# Designing a minibinder against a Burkholderiales thioredoxin

The target was a thiol-disulfide isomerase/thioredoxin from Burkholderiales, possibly one domain of a larger protein. The binding site was made mostly of loops, with an exposed tryptophan and cysteine on one side and an acidic stretch on the other.

Target sequence: MPASEPLLIACLCAAWCGTCREYEPLFDSLRSEHPGARFAWVDIEDNDEVLGPIDVENFPTLLIARGDTPLFFGTVMPHLQTLARLVQSAVDGNLPGVREAGLEGMPARIRALPSDGL

Starting binder, a helical protein of 63 residues: PSREAREIIERILESGDRREKIKLLHKLLKEGGFSDKEIDFYMRAAYNPENFEETFREVVRRL

This is the structural model for those sequences.
Amino acid sequence: MPASEPLLIACLCAAWCGTCREYEPLFDSLRSEHPGARFAWVDIEDNDEVLGPIDVENFPTLLIARGDTPLFFGTVMPHLQTLARLVQSAVDGNLPGVREAGLEGMPARIRALPSDGL
Amino acid sequence: PSREAREIIERILESGDRREKIKLLHKLLKEGGFSDKEIDFYMRAAYNPENFEETFREVVRRL
Repeated sequence: MPASEPLLIACLCAAWCGTCREYEPLFDSLRSEHPGARFAWVDIEDNDEVLGPIDVENFPTLLIARGDTPLFFGTVMPHLQTLARLVQSAVDGNLPGVREAGLEGMPARIRALPSDGL
Repeated sequence: PSREAREIIERILESGDRREKIKLLHKLLKEGGFSDKEIDFYMRAAYNPENFEETFREVVRRL
């Protein structure tokens, strides 16, 4: 079910991160525009189990996945236009995918987190 | 430094777990009364493994 699988858009952040706090309202605005996608805000100090073997060294870090297949993983700047283009590219099937070893289980682990009212 | 800060320092020195040390450093910064901007600065540096030890020593020096 690859083409019809739901999108996950997850921001990996930490509570101390000022850049992440700037990003959160941009993230929320896109959530309302893409109701078919799961938007997740993940504090990795509270939920470091989602990382598996991956170490995050910069914040904010964005993961985009369709189903369990990672499509994007990287540090992002808090710019609405950049985030909007990435999300739309994922919706359109125009992201080239990610080859980084160790990412394979991250989408499933994030989807398994309890919903905090995001 | 407070008793709590000294205990956190000792736990960081004894830990072999990077993720544990990062969480303890965050707690140490809060215990030390650092501003939100200072905490952001030091934690961002500490998340780079090459900078953790230098960052930790600087935080301790400023306590």

All structures and binding changes described here came from a model's predictions for each mutant, not from measurements. Each mutant was built on the best design so far, the incumbent, and its edits were carried forward only if it outranked that design.

At the start, the binder's second helix met target Glu45, Asp48 and Asp55, while its third helix lay against target Trp16. Edits always refer to the binder.

## The binder's loop and outer positions

N48Q, in the loop after the third helix, was predicted to stabilize the complex and became the incumbent. Binder Asn48 had made no steady contact, whereas Gln48 hydrogen-bonded to target Asn58 and the backbone of Glu57. The extra methylene probably brought the amide within reach. Elsewhere, binder Lys23 settled against target Asp48, and binder Arg44 lost its bond to the target's Phe59 backbone.

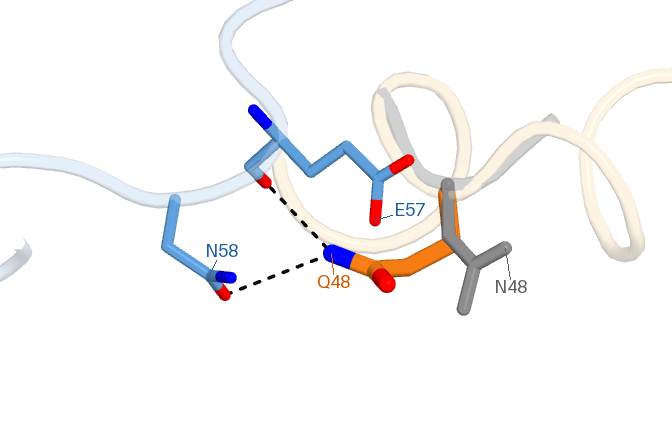
N48Q beside target Glu57 and Asn58, with the old side chain gray, the new one orange and target residues blue, as in all close-ups. In every panel, a dashed line is a polar contact in that particular model; some don't hold up in repeat predictions, and the text doesn't count them.

With R11E, D40E and N51L, in the first, third and fourth helices, computed binding went up, and all three were kept. Only position 40 touched the target. Like the aspartate, binder Glu40 rested on target Trp16 and hydrogen-bonded to the Gly18 backbone, but it also reached Cys17. That reach may have helped, though the edits were not separated. Binder Arg19 gained contact with target Asp48 but lost a salt bridge to Asp55, while binder Gln48 let go of target Asn58.

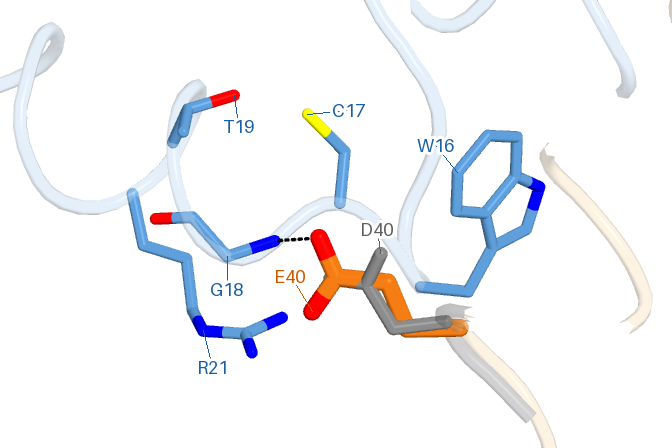
D40E with target Trp16, Cys17, Gly18, Thr19 and Arg21.

The mutant combining K37D and F41M in the third helix with E53D in the fourth ranked higher and took over as incumbent. None of these positions contacted the target steadily before or after, so the contacts did not explain the gain.

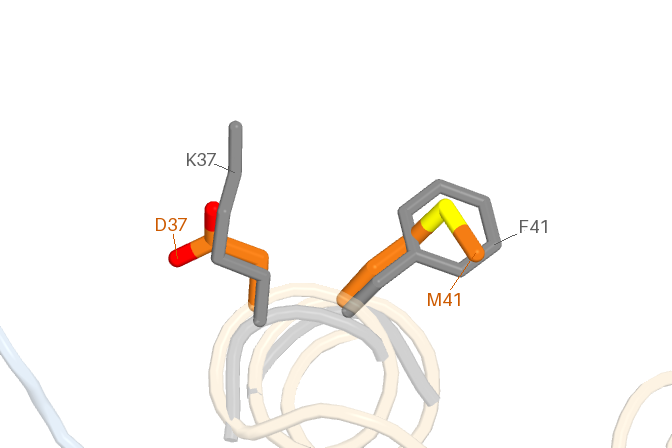
K37D and F41M, with no target residue near enough to be drawn.

## The second helix and the target's acidic stretch

R18K and R19Q in the second helix, together with Y47A in the third, were predicted to impair binding severely. The model could no longer place the binder with confidence. In the incumbent, binder Arg18 had paired with target Asp55, and binder Arg19 had hydrogen-bonded to the backbone of target Asp48, Gly52 and Ile54. Binder Tyr47 had lain against target Trp16, Ile44, Glu45, Glu57 and Phe59, also hydrogen-bonding to Glu45. Alanine could fill little of that space, but any of the edits may have contributed.

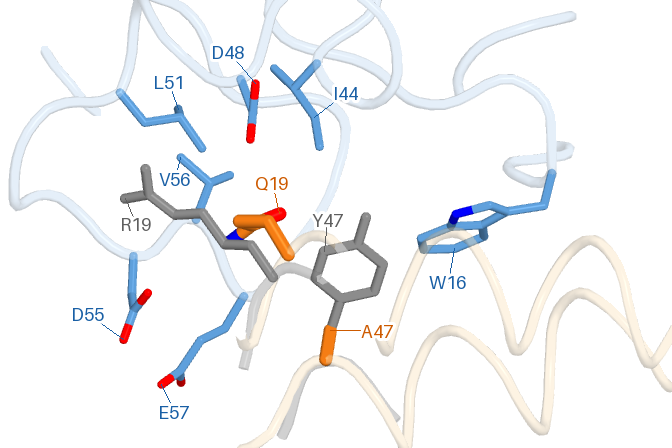
R19Q and Y47A amid target Trp16, Ile44, Asp48, Leu51, Asp55, Val56 and Glu57.

Predicted affinity was far lower for R18K, K23R and E40I, which gave no reliable binding geometry. Both second-helix edits preserved positive charge but changed its shape, at positions that had formed salt bridges with target Asp55 and Asp48 respectively. The isoleucine removed the binder carboxylate beside target Gly18, perhaps the more disruptive change.

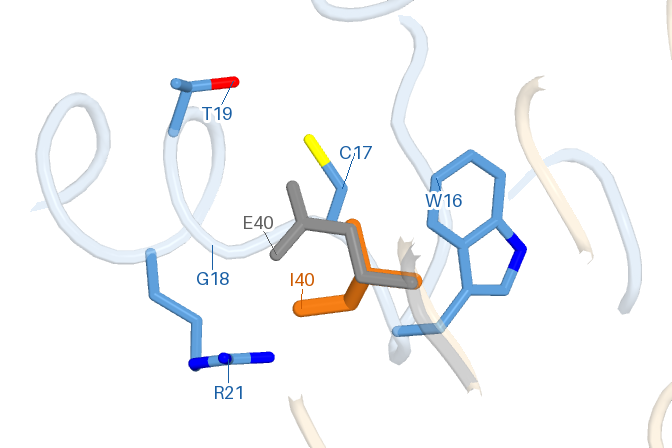
E40I, overlaid on the earlier design's pose, near target Trp16, Cys17, Gly18, Thr19 and Arg21.

R18K and I22K in the second helix, with R44M in the third, ranked lower. Binder Lys18 did not maintain the salt bridge to target Asp55, although binder Arg19 picked one up. Binder Ile22 had only grazed target Glu45, and the lysine found no steady partner. Binder Met44 still leaned on target Trp16 but lacked the arginine's hydrogen bonds to target Thr19 and the Phe59 backbone. The lost polar contacts plausibly accounted for the decline.

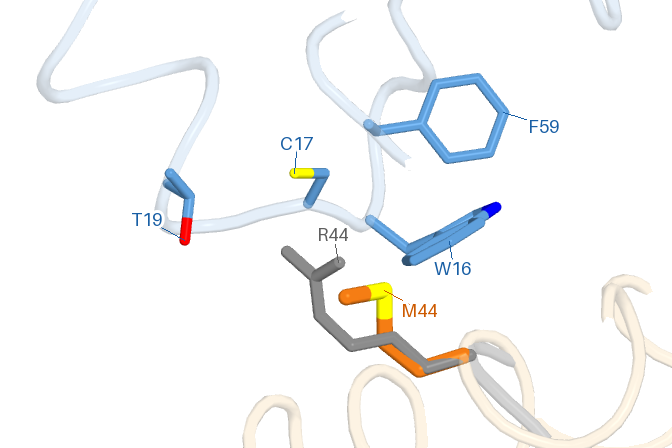
R44M next to target Trp16, Cys17, Thr19 and Phe59.

R19Y alone was predicted to destabilize the complex. The tyrosine preserved packing against target Asp48 and Leu51, but traded the arginine's spread of backbone hydrogen bonds for a bond to the target's Val56 backbone. Binder Tyr47 also slipped away from target Ile44 and packed less against Glu45. A guanidinium can donate to several carbonyls at once and complements an acidic surface, which probably made it a better fit than a hydroxyl.

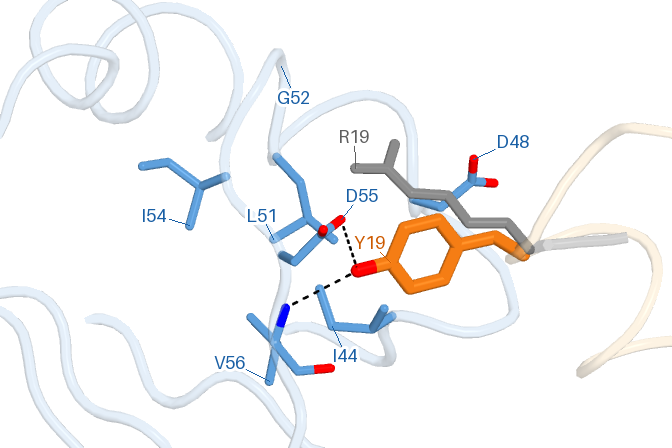
R19Y among target Ile44, Asp48, Leu51, Gly52, Ile54, Asp55 and Val56.

## Around target Glu57

Computed binding went down with Q48L. Binder Leu48 merely brushed target Glu57 and could not reproduce the glutamine's hydrogen bond to its backbone. New links from binder Arg19 to target Asp55, and from binder Arg44 to target Asn58, evidently did not compensate.

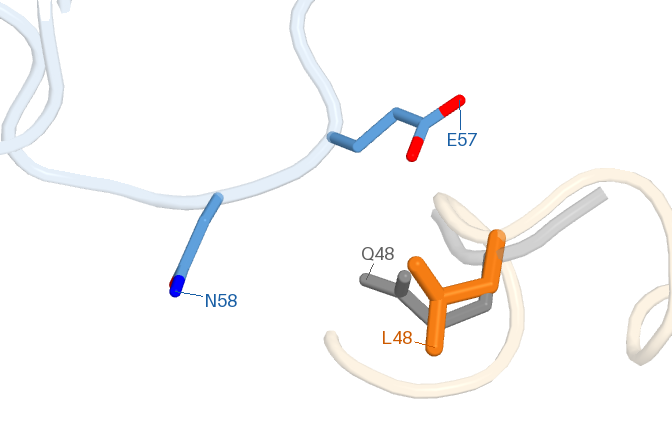
Q48L facing target Glu57 and Asn58.

Q48Y, at the same loop position, ranked far lower. The ring lay against target Glu57 without bonding to its backbone, and the same arginine links appeared as with leucine. Together with the original asparagine, these mutants suggested that the position needed an amide at the right distance. The contacts did not show why tyrosine cost more than leucine.

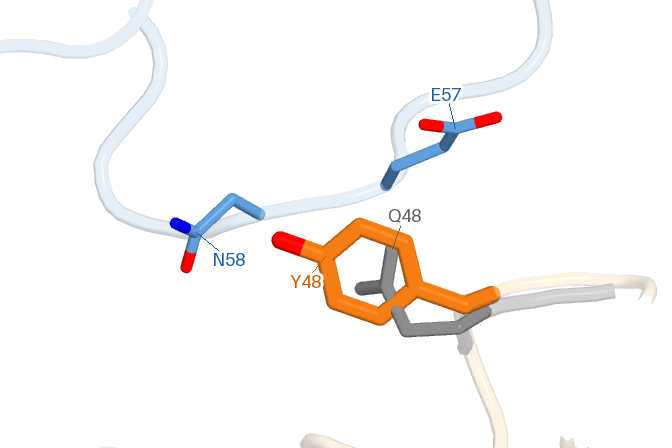
Q48Y alongside target Glu57 and Asn58.

For R19F, Y47G and Q48N, predicted affinity was much lower, and no dependable complex emerged. Phenylalanine could not supply the hydrogen bonds of binder Arg19, glycine removed the ring that had reached from target Trp16 to Glu57, and asparagine reversed the earlier loop edit. Their separate costs could not be told apart.

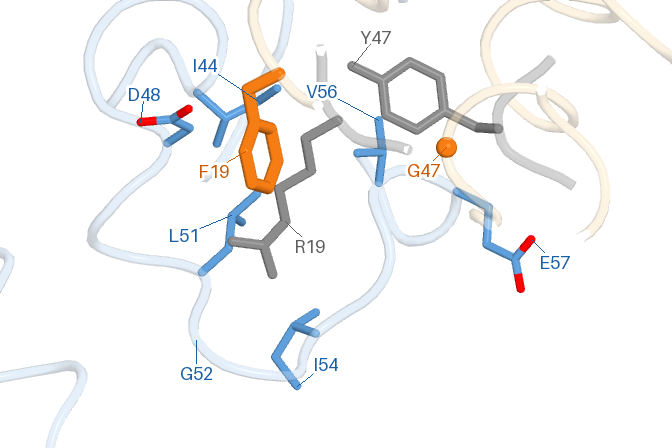
R19F and Y47G with target Ile44, Asp48, Leu51, Gly52, Ile54, Val56 and Glu57.

R19W, M43N and Y47K were predicted to destabilize the complex greatly, leaving the binder's position uncertain. Binder Met43, in the third helix, had covered part of target Trp16, and asparagine offered a shorter, polar replacement. Lysine lacked the flat face of binder Tyr47, and tryptophan lacked the charge and multiple donors of binder Arg19, so packing and hydrogen bonding probably both suffered.

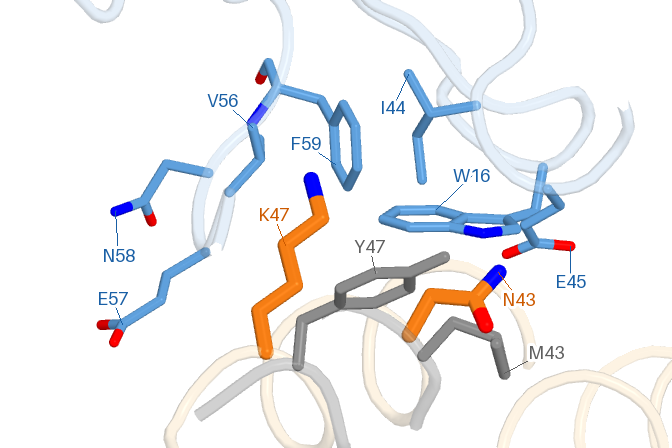
Y47K and M43N, superimposed on the earlier design's pose, with target Trp16, Ile44, Glu45, Val56, Glu57, Asn58 and Phe59.

E14R in the first helix, D17S in the following loop and P49K at the start of the fourth helix lowered computed binding. The first two positions stayed clear of the target. Binder Pro49 had rested on target Glu57, whereas the lysine turned to target Asp55 and formed a salt bridge. That pairing may have been worth less than the proline's packing and rigidity, though the remote edits could also have mattered.

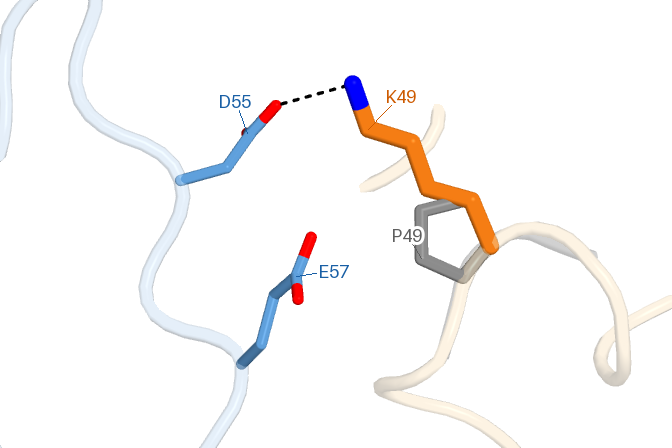
P49K near target Asp55 and Glu57.

## The third helix and target Trp16

The R44L, Y47L and P49R mutant ranked far below the incumbent. Binder Leu44 stayed on target Trp16 without the arginine's hydrogen bonds. Binder Leu47 still touched target Trp16, Glu57 and Phe59, but lost Ile44 and Glu45. Binder Arg49, like the lysine before it, left target Glu57 to pair with Asp55. Hydrophobic contact and a new salt bridge were apparently a poor exchange for the original side chains.

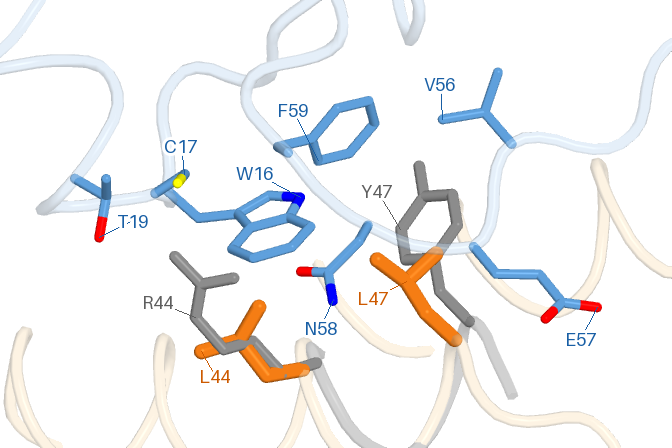
Y47L and R44L against target Trp16, Cys17, Thr19, Val56, Glu57, Asn58 and Phe59.

Computed binding fell sharply with E40H, R44M and Y47N, and the model settled on no trustworthy arrangement. All three positions had bordered target Trp16 and hydrogen-bonded to residues nearby. The edits removed a carboxylate, a guanidinium and an aromatic ring, probably dismantling much of this face.

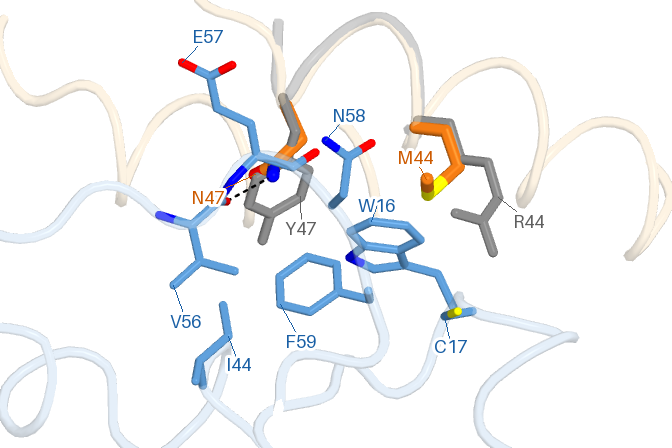
Y47N and R44M by target Trp16, Cys17, Ile44, Val56, Glu57, Asn58 and Phe59.

E40L by itself was predicted to impair binding drastically, again without a credible pose. Leucine might have packed on target Trp16, but its side chain could not hydrogen-bond to the Gly18 backbone. Aspartate and glutamate had both made that bond, suggesting that the backbone at the start of this target helix favored a carboxylate. The isoleucine and histidine mutants were consistent with this reading.

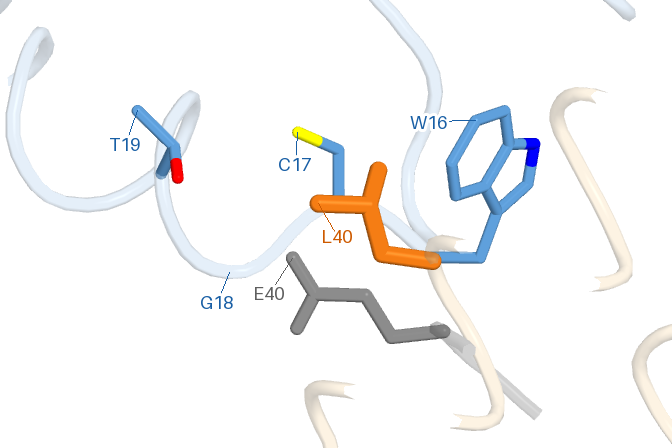
E40L close to target Trp16, Cys17, Gly18 and Thr19.

R19K, M43D and R44L gave far lower predicted affinity and an unresolved interface. Lysine retained the charge of binder Arg19 but not its branched set of donors. Aspartate put a charge where methionine had covered target Trp16, and leucine removed the groups bonding to target Thr19 and Phe59. Each was a plausible contributor.

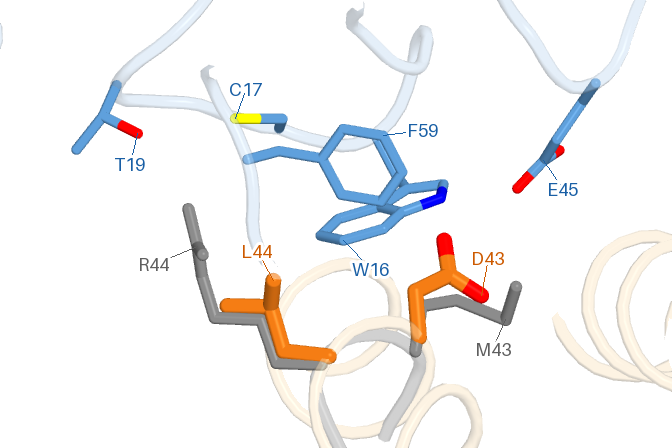
R44L and M43D, placed on the earlier design's pose, with target Trp16, Cys17, Thr19, Glu45 and Phe59.

K23A, M43V and R44V ranked much lower, with no well-defined placement on the target. Alanine gave up the salt bridge from binder Lys23 to target Asp48. The valines shortened the side chains around target Trp16 and, being β-branched, may also have weakened the third helix.

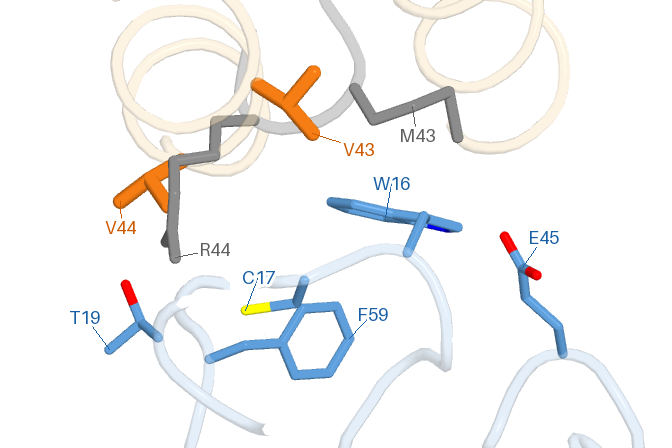
R44V and M43V around target Trp16, Cys17, Thr19, Glu45 and Phe59.

## The complex as a whole

The best design was the third mutant, carrying R11E, K37D, D40E, F41M, N48Q, N51L and E53D. It ranked far above the starting binder, and its interface was predicted with confidence.

Final sequence: PSREAREIIEEILESGDRREKIKLLHKLLKEGGFSDDEIEMYMRAAYQPELFDETFREVVRRL

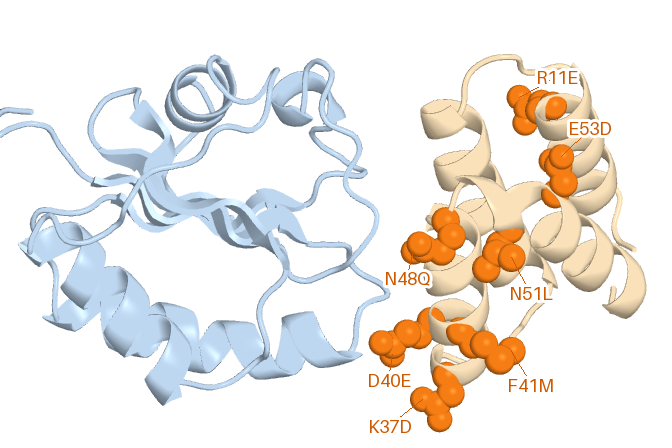
The final complex, with the target pale blue, the binder pale orange and side chains that differ from the start as orange spheres.

The predictions favored surrounding target Trp16 with binder His26, Glu40, Met43, Arg44 and Tyr47, combining packing with hydrogen bonds at the edges. They also favored positive residues facing the target's acidic stretch. Single edits gave the clearest support to a carboxylate at binder position 40 for the target's Gly18 backbone, arginine at binder position 19 for the backbone of target Asp48, Gly52 and Ile54, and glutamine at binder position 48 for the target's Glu57 backbone.

Support for binder Arg18, Lys23, Met43, Arg44, Tyr47 and Pro49 came only from combined edits, and binder His26 was never varied. The predictions disfavored replacing backbone-bonding side chains with hydrophobic ones, shrinking those around target Trp16, and giving up the binder's Pro49 for another salt bridge to target Asp55.